# Editing a nanobody against L-dopachrome isomerase

How does one binder cover both greasy side chains and exposed polar groups? This site on L-dopachrome isomerase from Protostomia has an isoleucine and a phenylalanine beside a glutamate near the end of the chain, while nearby loops offer glutamines and bare backbone. Burying carbon is generally favorable, but a polar group that loses its water needs a new hydrogen-bond partner.

The target sequence: MPLFRIETNVPKSKVPDDFLKTTSKLIAKVLSKPESYCAVLIVPEQMMSFGGSTEPTGQASLMSIGQLGVAQNKVISAALFKHIEETLGIPQNRMYITFTDSPTSVVGYQGTTFHEIFG

The starting nanobody: EVQLVESGGGVVQPGGSLRLSCAASGFTFSKYAMYWYRQAAGIERELIASIFSSGRTLYVDSVKGRFTISRDNSENTMYLQMNSLRAEDTGLYYCARLSLDRSRGNAFREYWGQGTLVTVSS

Co-folded model of the target and the binder:
């Protein structure tokens, strides 16, 4: 159920070939969720600014059903910012990551919602 | 204690049929989606069929039209009727229930049976 999306002005040629693979494994690890339920999207080459500058930047979001909270998000944020800086070259002070803890009723899967699936 | 126990596996010729059962206990069976997975040697488990609390079903393409998942809520049992079996259907078949542990911040929980072996050989 984790869904990670990042939009960036970083060129596609600078996105590591294994970015989806390494990011998917990290998301599964930091949320303690099976990787088979993790979805990762990167959208490179976007027109973006941060603080009025077009230097490397990103906008990211992580949705999860549970395993998010005040203390957990600090740990997850540290891991994600380190990973993104190492793989994409985006300084940690030049992007935001939003975290959304979703109820089971608002996440669809298999033609229904996780509210039905999880009983 | 949540328990899932598969049965009905065996050896069958190509084109044959088997009916698998999954006996469930320790939870309100009728409230949950139930799943059949299979695992061939050297491959990760794959989902093959789903049945929801509504009774609606889903299948992966490789089994569609050949396998039928069903449930009997009065018996706390899920079934998989497998027809027109092929050599590539050989593997361990697992039933599963997925849930969240709400007392632990919606931690993901997977409940599996021990598996029942299906061998399709000429």
């Amino acid at each position: 159920m984790p869904l990670f999306r990042i939009e960036t002005n970083v060129p596609k040629s600078k996105v590591p070939d294994d970015f989806l693979k390494t990011t998917s494994k990290l998301i599964a690890k930091v949320l303690s969720k099976p990787e088979s339920y993790c979805a990762v999207l990167i959208v490179p080459e976007q027109m973006m600014s941060f603080g009025g500058s077009t230097e490397p930047t990103g906008q990211a979001s992580l949705m999860s059903i549970g395993q998010l909270g005040v203390a957990q998000n600090k740990v997850i944020s540290a891991a994600l910012f380190k990973h993104i800086e190492e793989t994409l070259g985006i300084p940690q002070n030049r992007m935001y990551i939003t975290f959304t803890d979703s109820p089971t009723s608002v996440v669809g899967y298999q033609g229904t919602t996780f509210h039905e699936i999880f009983g | 204690e949540v328990q899932l126990v598969e049965s009905g596996g065996g050896v069958v010729q190509p084109g044959g049929s088997l009916r698998l059962s999954c006996a469930a206990s320790g939870f309100t069976f009728s409230k949950y989606a139930m799943y059949w997975y299979r695992q061939a040697a050297g491959i990760e488990r794959e989902l093959i069929a789903s049945i929801f609390s509504s009774g609606r079903t889903l299948y992966v393409d490789s089994v569609k039209g050949r396998f039928t998942i069903s449930r009997d809520n009065s018996e706390n049992t899920m079934y998989l009727q497998m027809n027109s079996l092929r050599a590539e259907d050989t593997g361990l078949y697992y039933c599963a229930r997925l849930s969240l542990d709400r007392s632990r911040g919606n931690a993901f929980r997977e409940y599996w049976g021990q598996g029942t072996l299906v061998t399709v050989s000429s």

All structures and binding changes here come from computer prediction, with nothing measured at the bench. Numbering runs sequentially along each chain, without an antibody scheme, and residues belong to the binder unless marked as the target's.

At the start, CDR1 and CDR2 meet the target's stretch from Q110 to G119. CDR3 gathers L98, L100 and F108 around target F118 and also reaches target Q67. Each candidate is made from the running best, initially this design, and compared with it.

## Y32W

What does a larger ring do in CDR1? The edit is predicted to be neutral and is not kept. Tryptophan rests against target F118 and G119 just as tyrosine does, so its extra surface finds no new partner. Elsewhere, L98 loses touch with target Y37.

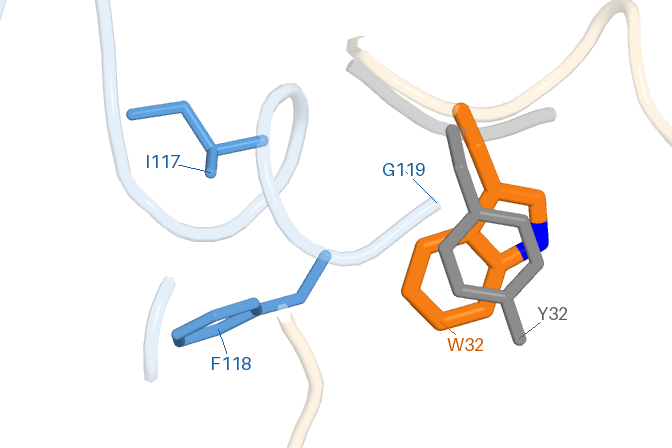
Y32W near target I117, F118 and G119, with the old side chain gray, the new one orange and target residues blue. Dashes in these pictures mark polar contacts in a single prediction; some don't hold up in repeat predictions, and the text doesn't count them.

## S54H and L100W

How do new rings in CDR2 and CDR3 fare together? They bring a large predicted loss and are dropped. In the running best, S54 hydrogen-bonds to target E116 and L100 leans on target F118. The candidate cannot be placed reliably on the target, so although crowding is plausible, neither edit can be singled out.

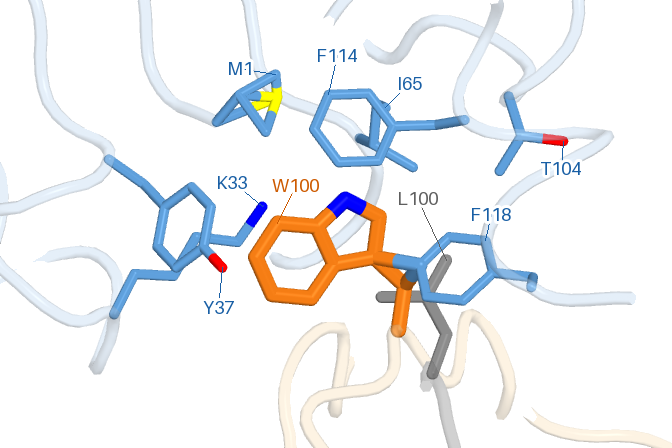
L100W with target residues including M1, Y37, I65 and F118.

## G105N and A107L

What if two small CDR3 residues grow? This candidate is predicted to bind better and becomes the running best.

G105 offers only a backbone-to-backbone hydrogen bond with target Q67. Asparagine keeps it, bonds to that glutamine again through its backbone, and uses its side chain to reach target Q72 and the backbone of target L68. Leucine, meanwhile, settles against target Q67, which alanine only grazes. An amide can both donate and accept hydrogen bonds, which probably suits this polar patch, but the edits arrive together and share the credit. The contact between L98 and target Y37 is lost.

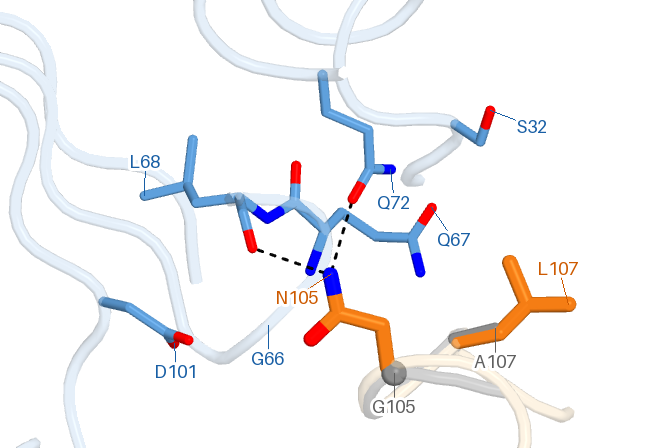
G105N and A107L with target residues including Q67, L68 and Q72.

## K31R and S54R

Does adding arginine to both CDR1 and CDR2 matter? Predicted affinity is about the same, and the running best stands. R31 lies against target G119, which lysine only brushes, and R56 gains a bond to the backbone of target G111. Position 54 holds target E116 through its backbone before and after, which may explain why it accepts arginine. No salt bridge appears.

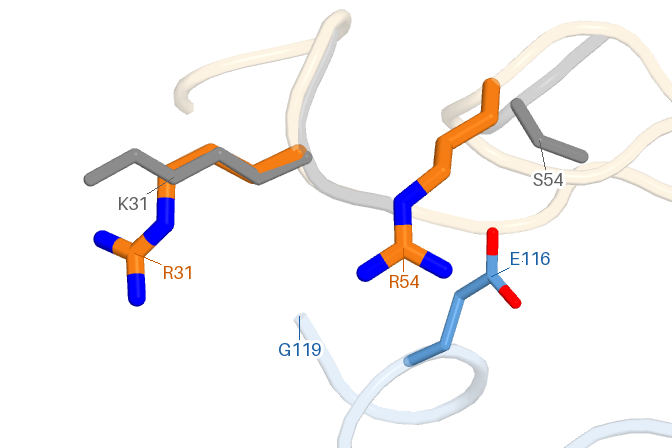
K31R and S54R beside target E116 and G119.

## Y32H and L100V

What comes of smaller side chains in CDR1 and CDR3? The pair is predicted to leave binding essentially unchanged and is not adopted. Histidine trades tyrosine's packing against target F118 for a hydrogen bond to its backbone, while staying on target G119. Valine preserves leucine's greasy contact with target F118, and N106 now meets target I65.

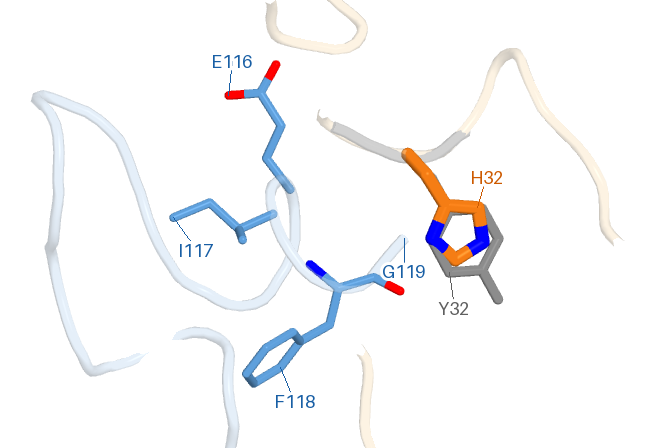
Y32H beside target E116, I117, F118 and G119.

## F52Y and N105T

How does the binder take a new hydroxyl in each of CDR2 and CDR3? It is predicted to bind far worse, and both edits are discarded. Beforehand, F52 covers target Q110, T112 and I117, while N105 bonds to target Q67, L68 and Q72. No trustworthy arrangement emerges afterward. A buried tyrosine hydroxyl or threonine's shorter reach could each be responsible.

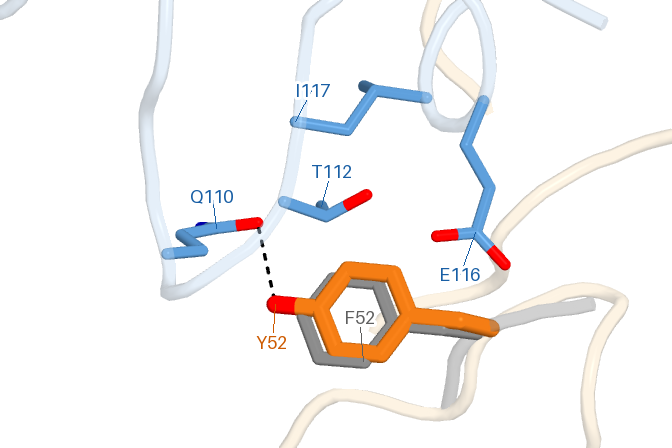
F52Y with target Q110, T112, E116 and I117.

## N106Y

What happens with tyrosine in the middle of CDR3? The edit is predicted to weaken binding, so asparagine stays. N106 skims target K33, I65, G66 and Q67, whereas tyrosine presses on target G66. These contacts alone do not explain the loss.

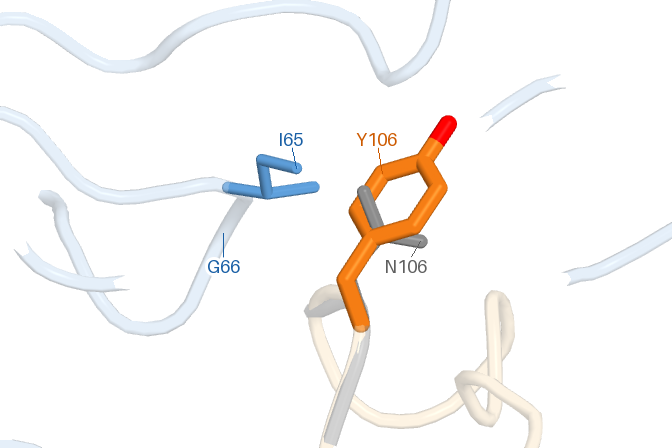
N106Y next to target I65 and G66.

## Y32D and S50G

What about an acid in CDR1 and a glycine in CDR2? Predicted affinity is lower, and the pair is set aside. Aspartate gives up the ring's contacts with target F118 and G119, and glycine loses serine's faint touch on target Q110. S53 and S54 also lose their bonds to target E116. New contacts, including bonds from R102 to target G119 and N106 to target K33, apparently do not compensate.

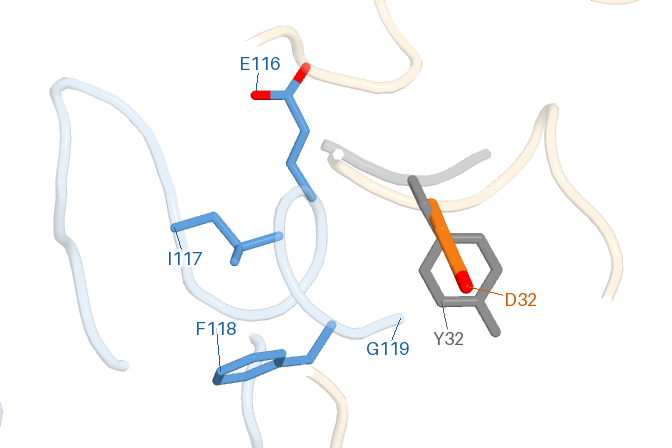
Y32D with target E116, I117, F118 and G119.

## Y32H

How does the CDR1 histidine behave alone? It is predicted to be neutral, and tyrosine remains. Again a hydrogen bond to the backbone of target F118 replaces packing on that residue, and contact with target G119 survives. The matching outcome suggests that L100V has little effect in the earlier pair.

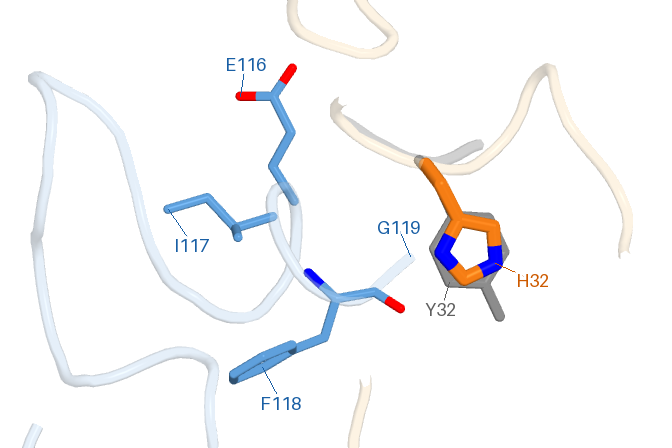
Y32H alongside the target's stretch from E116 to G119.

## F52R

What if a positive charge replaces the CDR2 phenyl ring? The result is a predicted loss, so F52 stays. Arginine forms a salt bridge with target E116 and bonds to its backbone, but abandons the ring's packing across target Q110, T112 and I117. Y32 and A33 also lose their hold on the target's last three residues, although CDR3 gains contacts. Broad nonpolar cover seems worth more here than a charge pair that must compete with water.

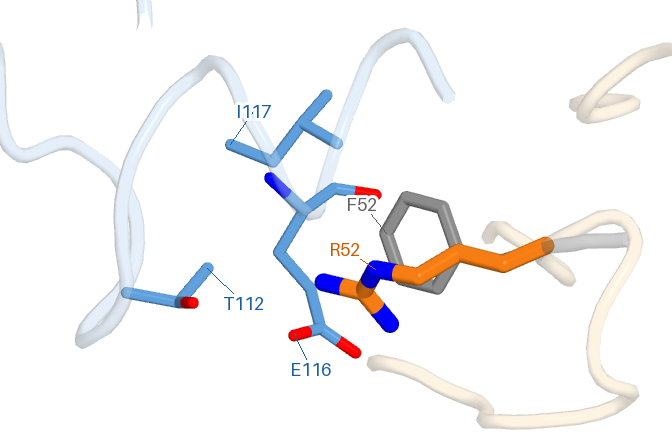
F52R near target T112, E116 and I117, with the old binder overlaid on the new pose.

## Y32K and Y35K

How do lysines compare with the two CDR1 tyrosines? The exchange is predicted to be deleterious and is not carried forward. K32 bonds to the backbone of target F118 but no longer packs against it or target G119. K35 keeps a hydrogen bond to target Q110, and L98 regains target Y37. The cost may lie in losing the rings or in partly burying two charges.

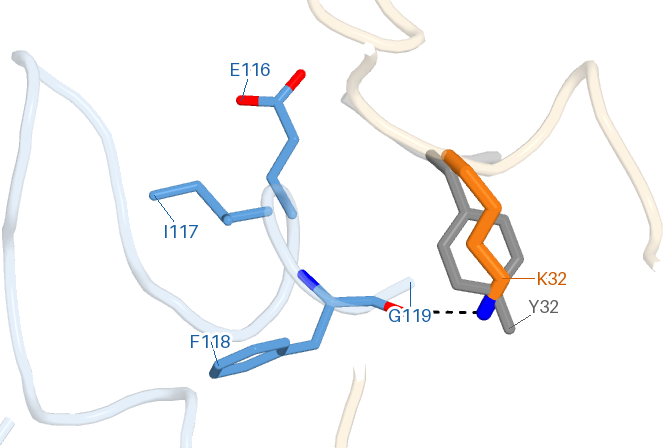
Y32K near target E116, I117, F118 and G119.

## K31R

Does this conservative CDR1 edit do anything by itself? Predicted binding hardly moves, and lysine is retained. Arginine turns glancing contacts with target E116 and G119 into firmer packing on the latter, apparently too peripheral to count.

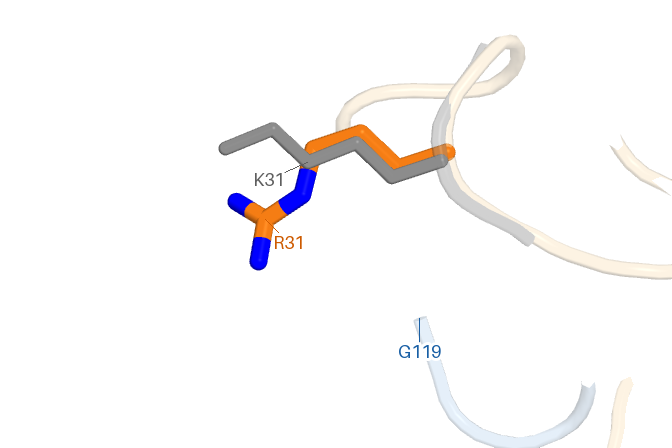
K31R beside target G119.

## Y32N and F52K

What follows when rings in CDR1 and CDR2 give way to polar side chains? The candidate is predicted to bind worse and is passed over. N32 leaves target F118 and G119 without finding a stable partner, while K52 swaps the phenyl ring's packing for bonds to the backbone of target E116 and I117. Y35 shifts from target Q110 to target I117 and F118, and A33 and S53 lose contacts. The rings may help hold these loops in register.

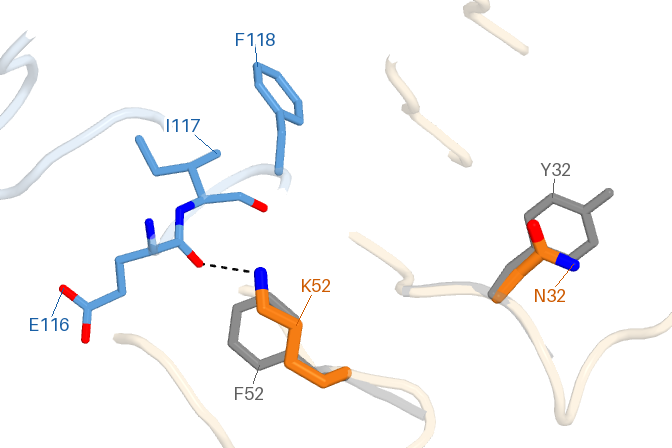
F52K and Y32N near target E116, I117 and F118, with the old binder overlaid on the new pose.

## L100G and N105R

What if CDR3 sheds one side chain and lengthens another? Predicted affinity is far lower, leaving the running best in place. Glycine has nothing to replace leucine's contact with target F118, and arginine probably fits poorly where asparagine bonds to target L68 and Q72. The modelled complex is too uncertain to confirm either idea.

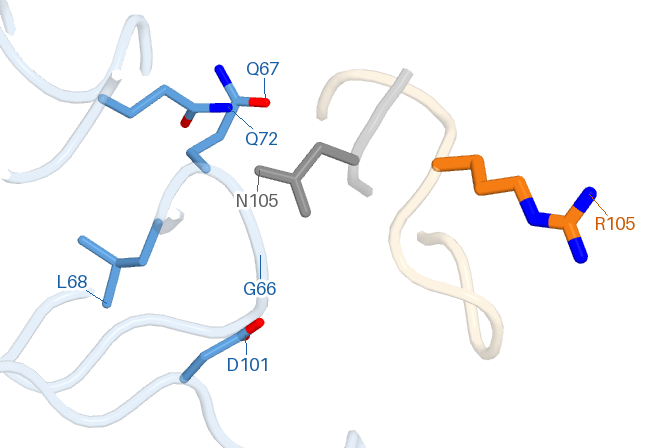
N105R with target G66, Q67, L68, Q72 and D101.

## L98K and L107W

How do lysine and tryptophan serve in place of two CDR3 leucines? They are predicted to weaken binding greatly, and neither is kept. Yet contacts grow: K98 stays on target F118 and bonds to target Y37, W107 touches target S32 as well as target Q67, and L100 reaches target I65. Burying a charge among aromatic rings could be costly, as could the bulky indole, but the contacts do not settle it.

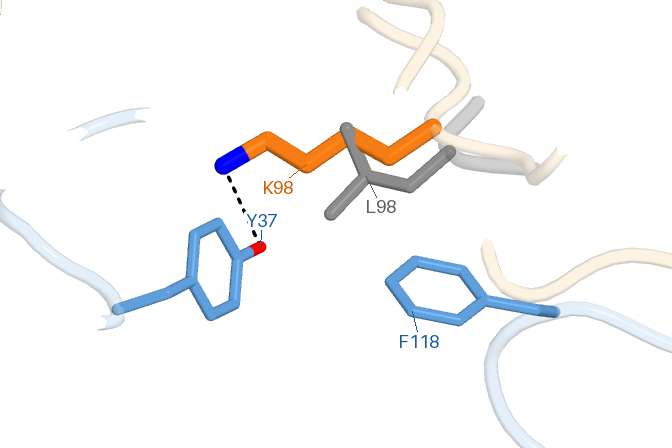
L98K beside target Y37 and F118.

## N105W

What does tryptophan alone do at this CDR3 position? It causes a large predicted loss, so N105 stays. No dependable placement is found for the candidate. An indole probably cannot reproduce the compact amide's bonds to target L68 and Q72. A specific need for that geometry would also fit the earlier pairs containing threonine and arginine.

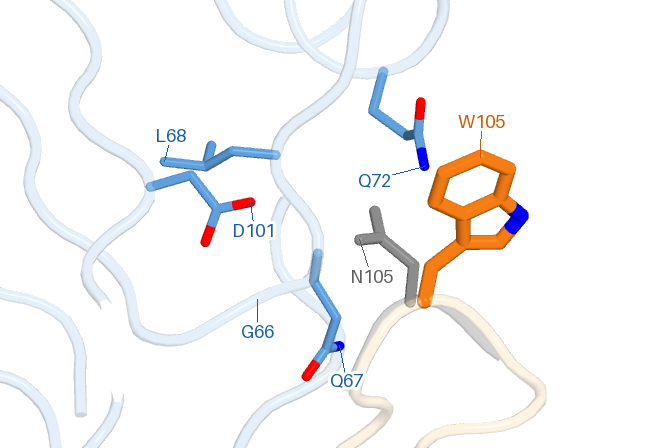
N105W with target G66, Q67, L68, Q72 and D101.

## L98P

What does proline do near the base of CDR3? It is predicted to strengthen binding and joins the running best.

Leucine touches target F118, while proline lies against both target I117 and F118. Farther along the loop, R102 bonds to the backbone of target G119, and N106 gains a backbone bond to target K33 and packing against target I65. Proline keeps the position nonpolar and restricts its backbone, which may set the whole loop in a more suitable shape.

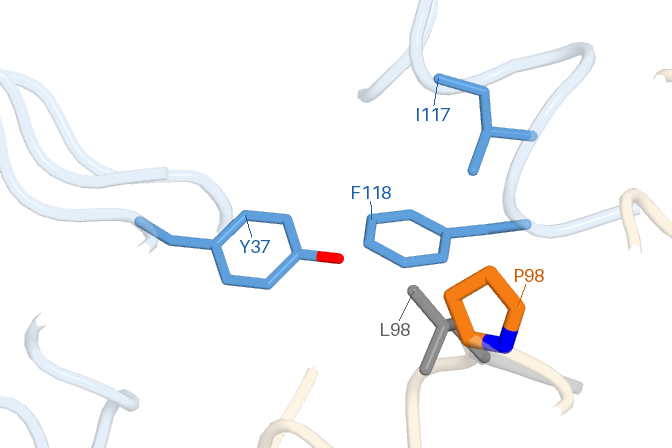
L98P with target Y37, I117 and F118.

## L58N and N106Y

How does the CDR3 tyrosine fare alongside a CDR2 asparagine? The pair is predicted to be strongly deleterious and is left behind. N58 still touches target Q110, as leucine does. Y106 keeps target I65 and adds target G66, but loses the backbone bond to target K33. Packing also disappears between Y32 and target F118 and G119, and between Y35 and target Q110. The earlier result makes N106Y a likely contributor, while the share of L58N is unknown.

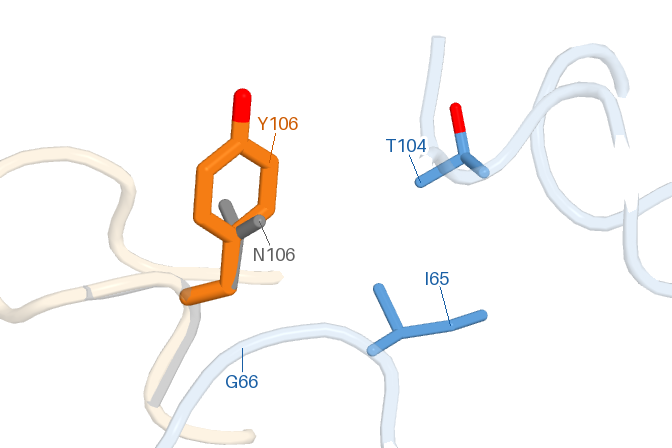
N106Y near target I65, G66 and T104.

## G105N, A107L and L98P together

The overall best carries these three edits. It is predicted to bind far better than the start, with moderate confidence in its modelled interface.

Its sequence: EVQLVESGGGVVQPGGSLRLSCAASGFTFSKYAMYWYRQAAGIERELIASIFSSGRTLYVDSVKGRFTISRDNSENTMYLQMNSLRAEDTGLYYCARPSLDRSRNNLFREYWGQGTLVTVSS

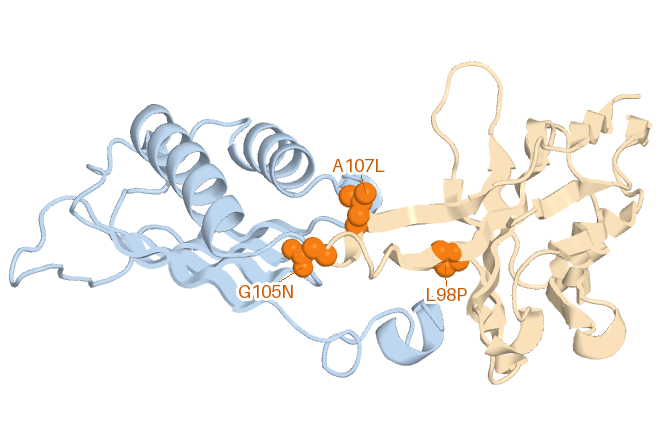
The whole final complex, with the target pale blue, the binder pale orange and the side chains of P98, N105 and L107 as orange spheres.

What does this target want from a binder? The predictions favor nonpolar cover for target I117 and F118, supplied by A33, F52, P98, L100 and F108. They prefer phenylalanine at 52 and proline at 98, while valine seems an adequate substitute at 100. At 32 they favor a ring, with tyrosine, histidine and tryptophan about equal.

Around that patch, they favor well-placed, uncharged hydrogen-bonding groups: Y35 and S50 toward target Q110, S53 and the backbone of 54 toward target E116, and asparagine at 105 toward target Q67, L68 and Q72, with leucine alongside at 107. They argue against a positive charge at 52, tyrosine at 106 and replacing N105, and, less directly because the edits come in pairs, against charges at 32, 35 and 98. In these models, a new hydrogen bond or salt bridge seldom repays the loss of a well-seated ring.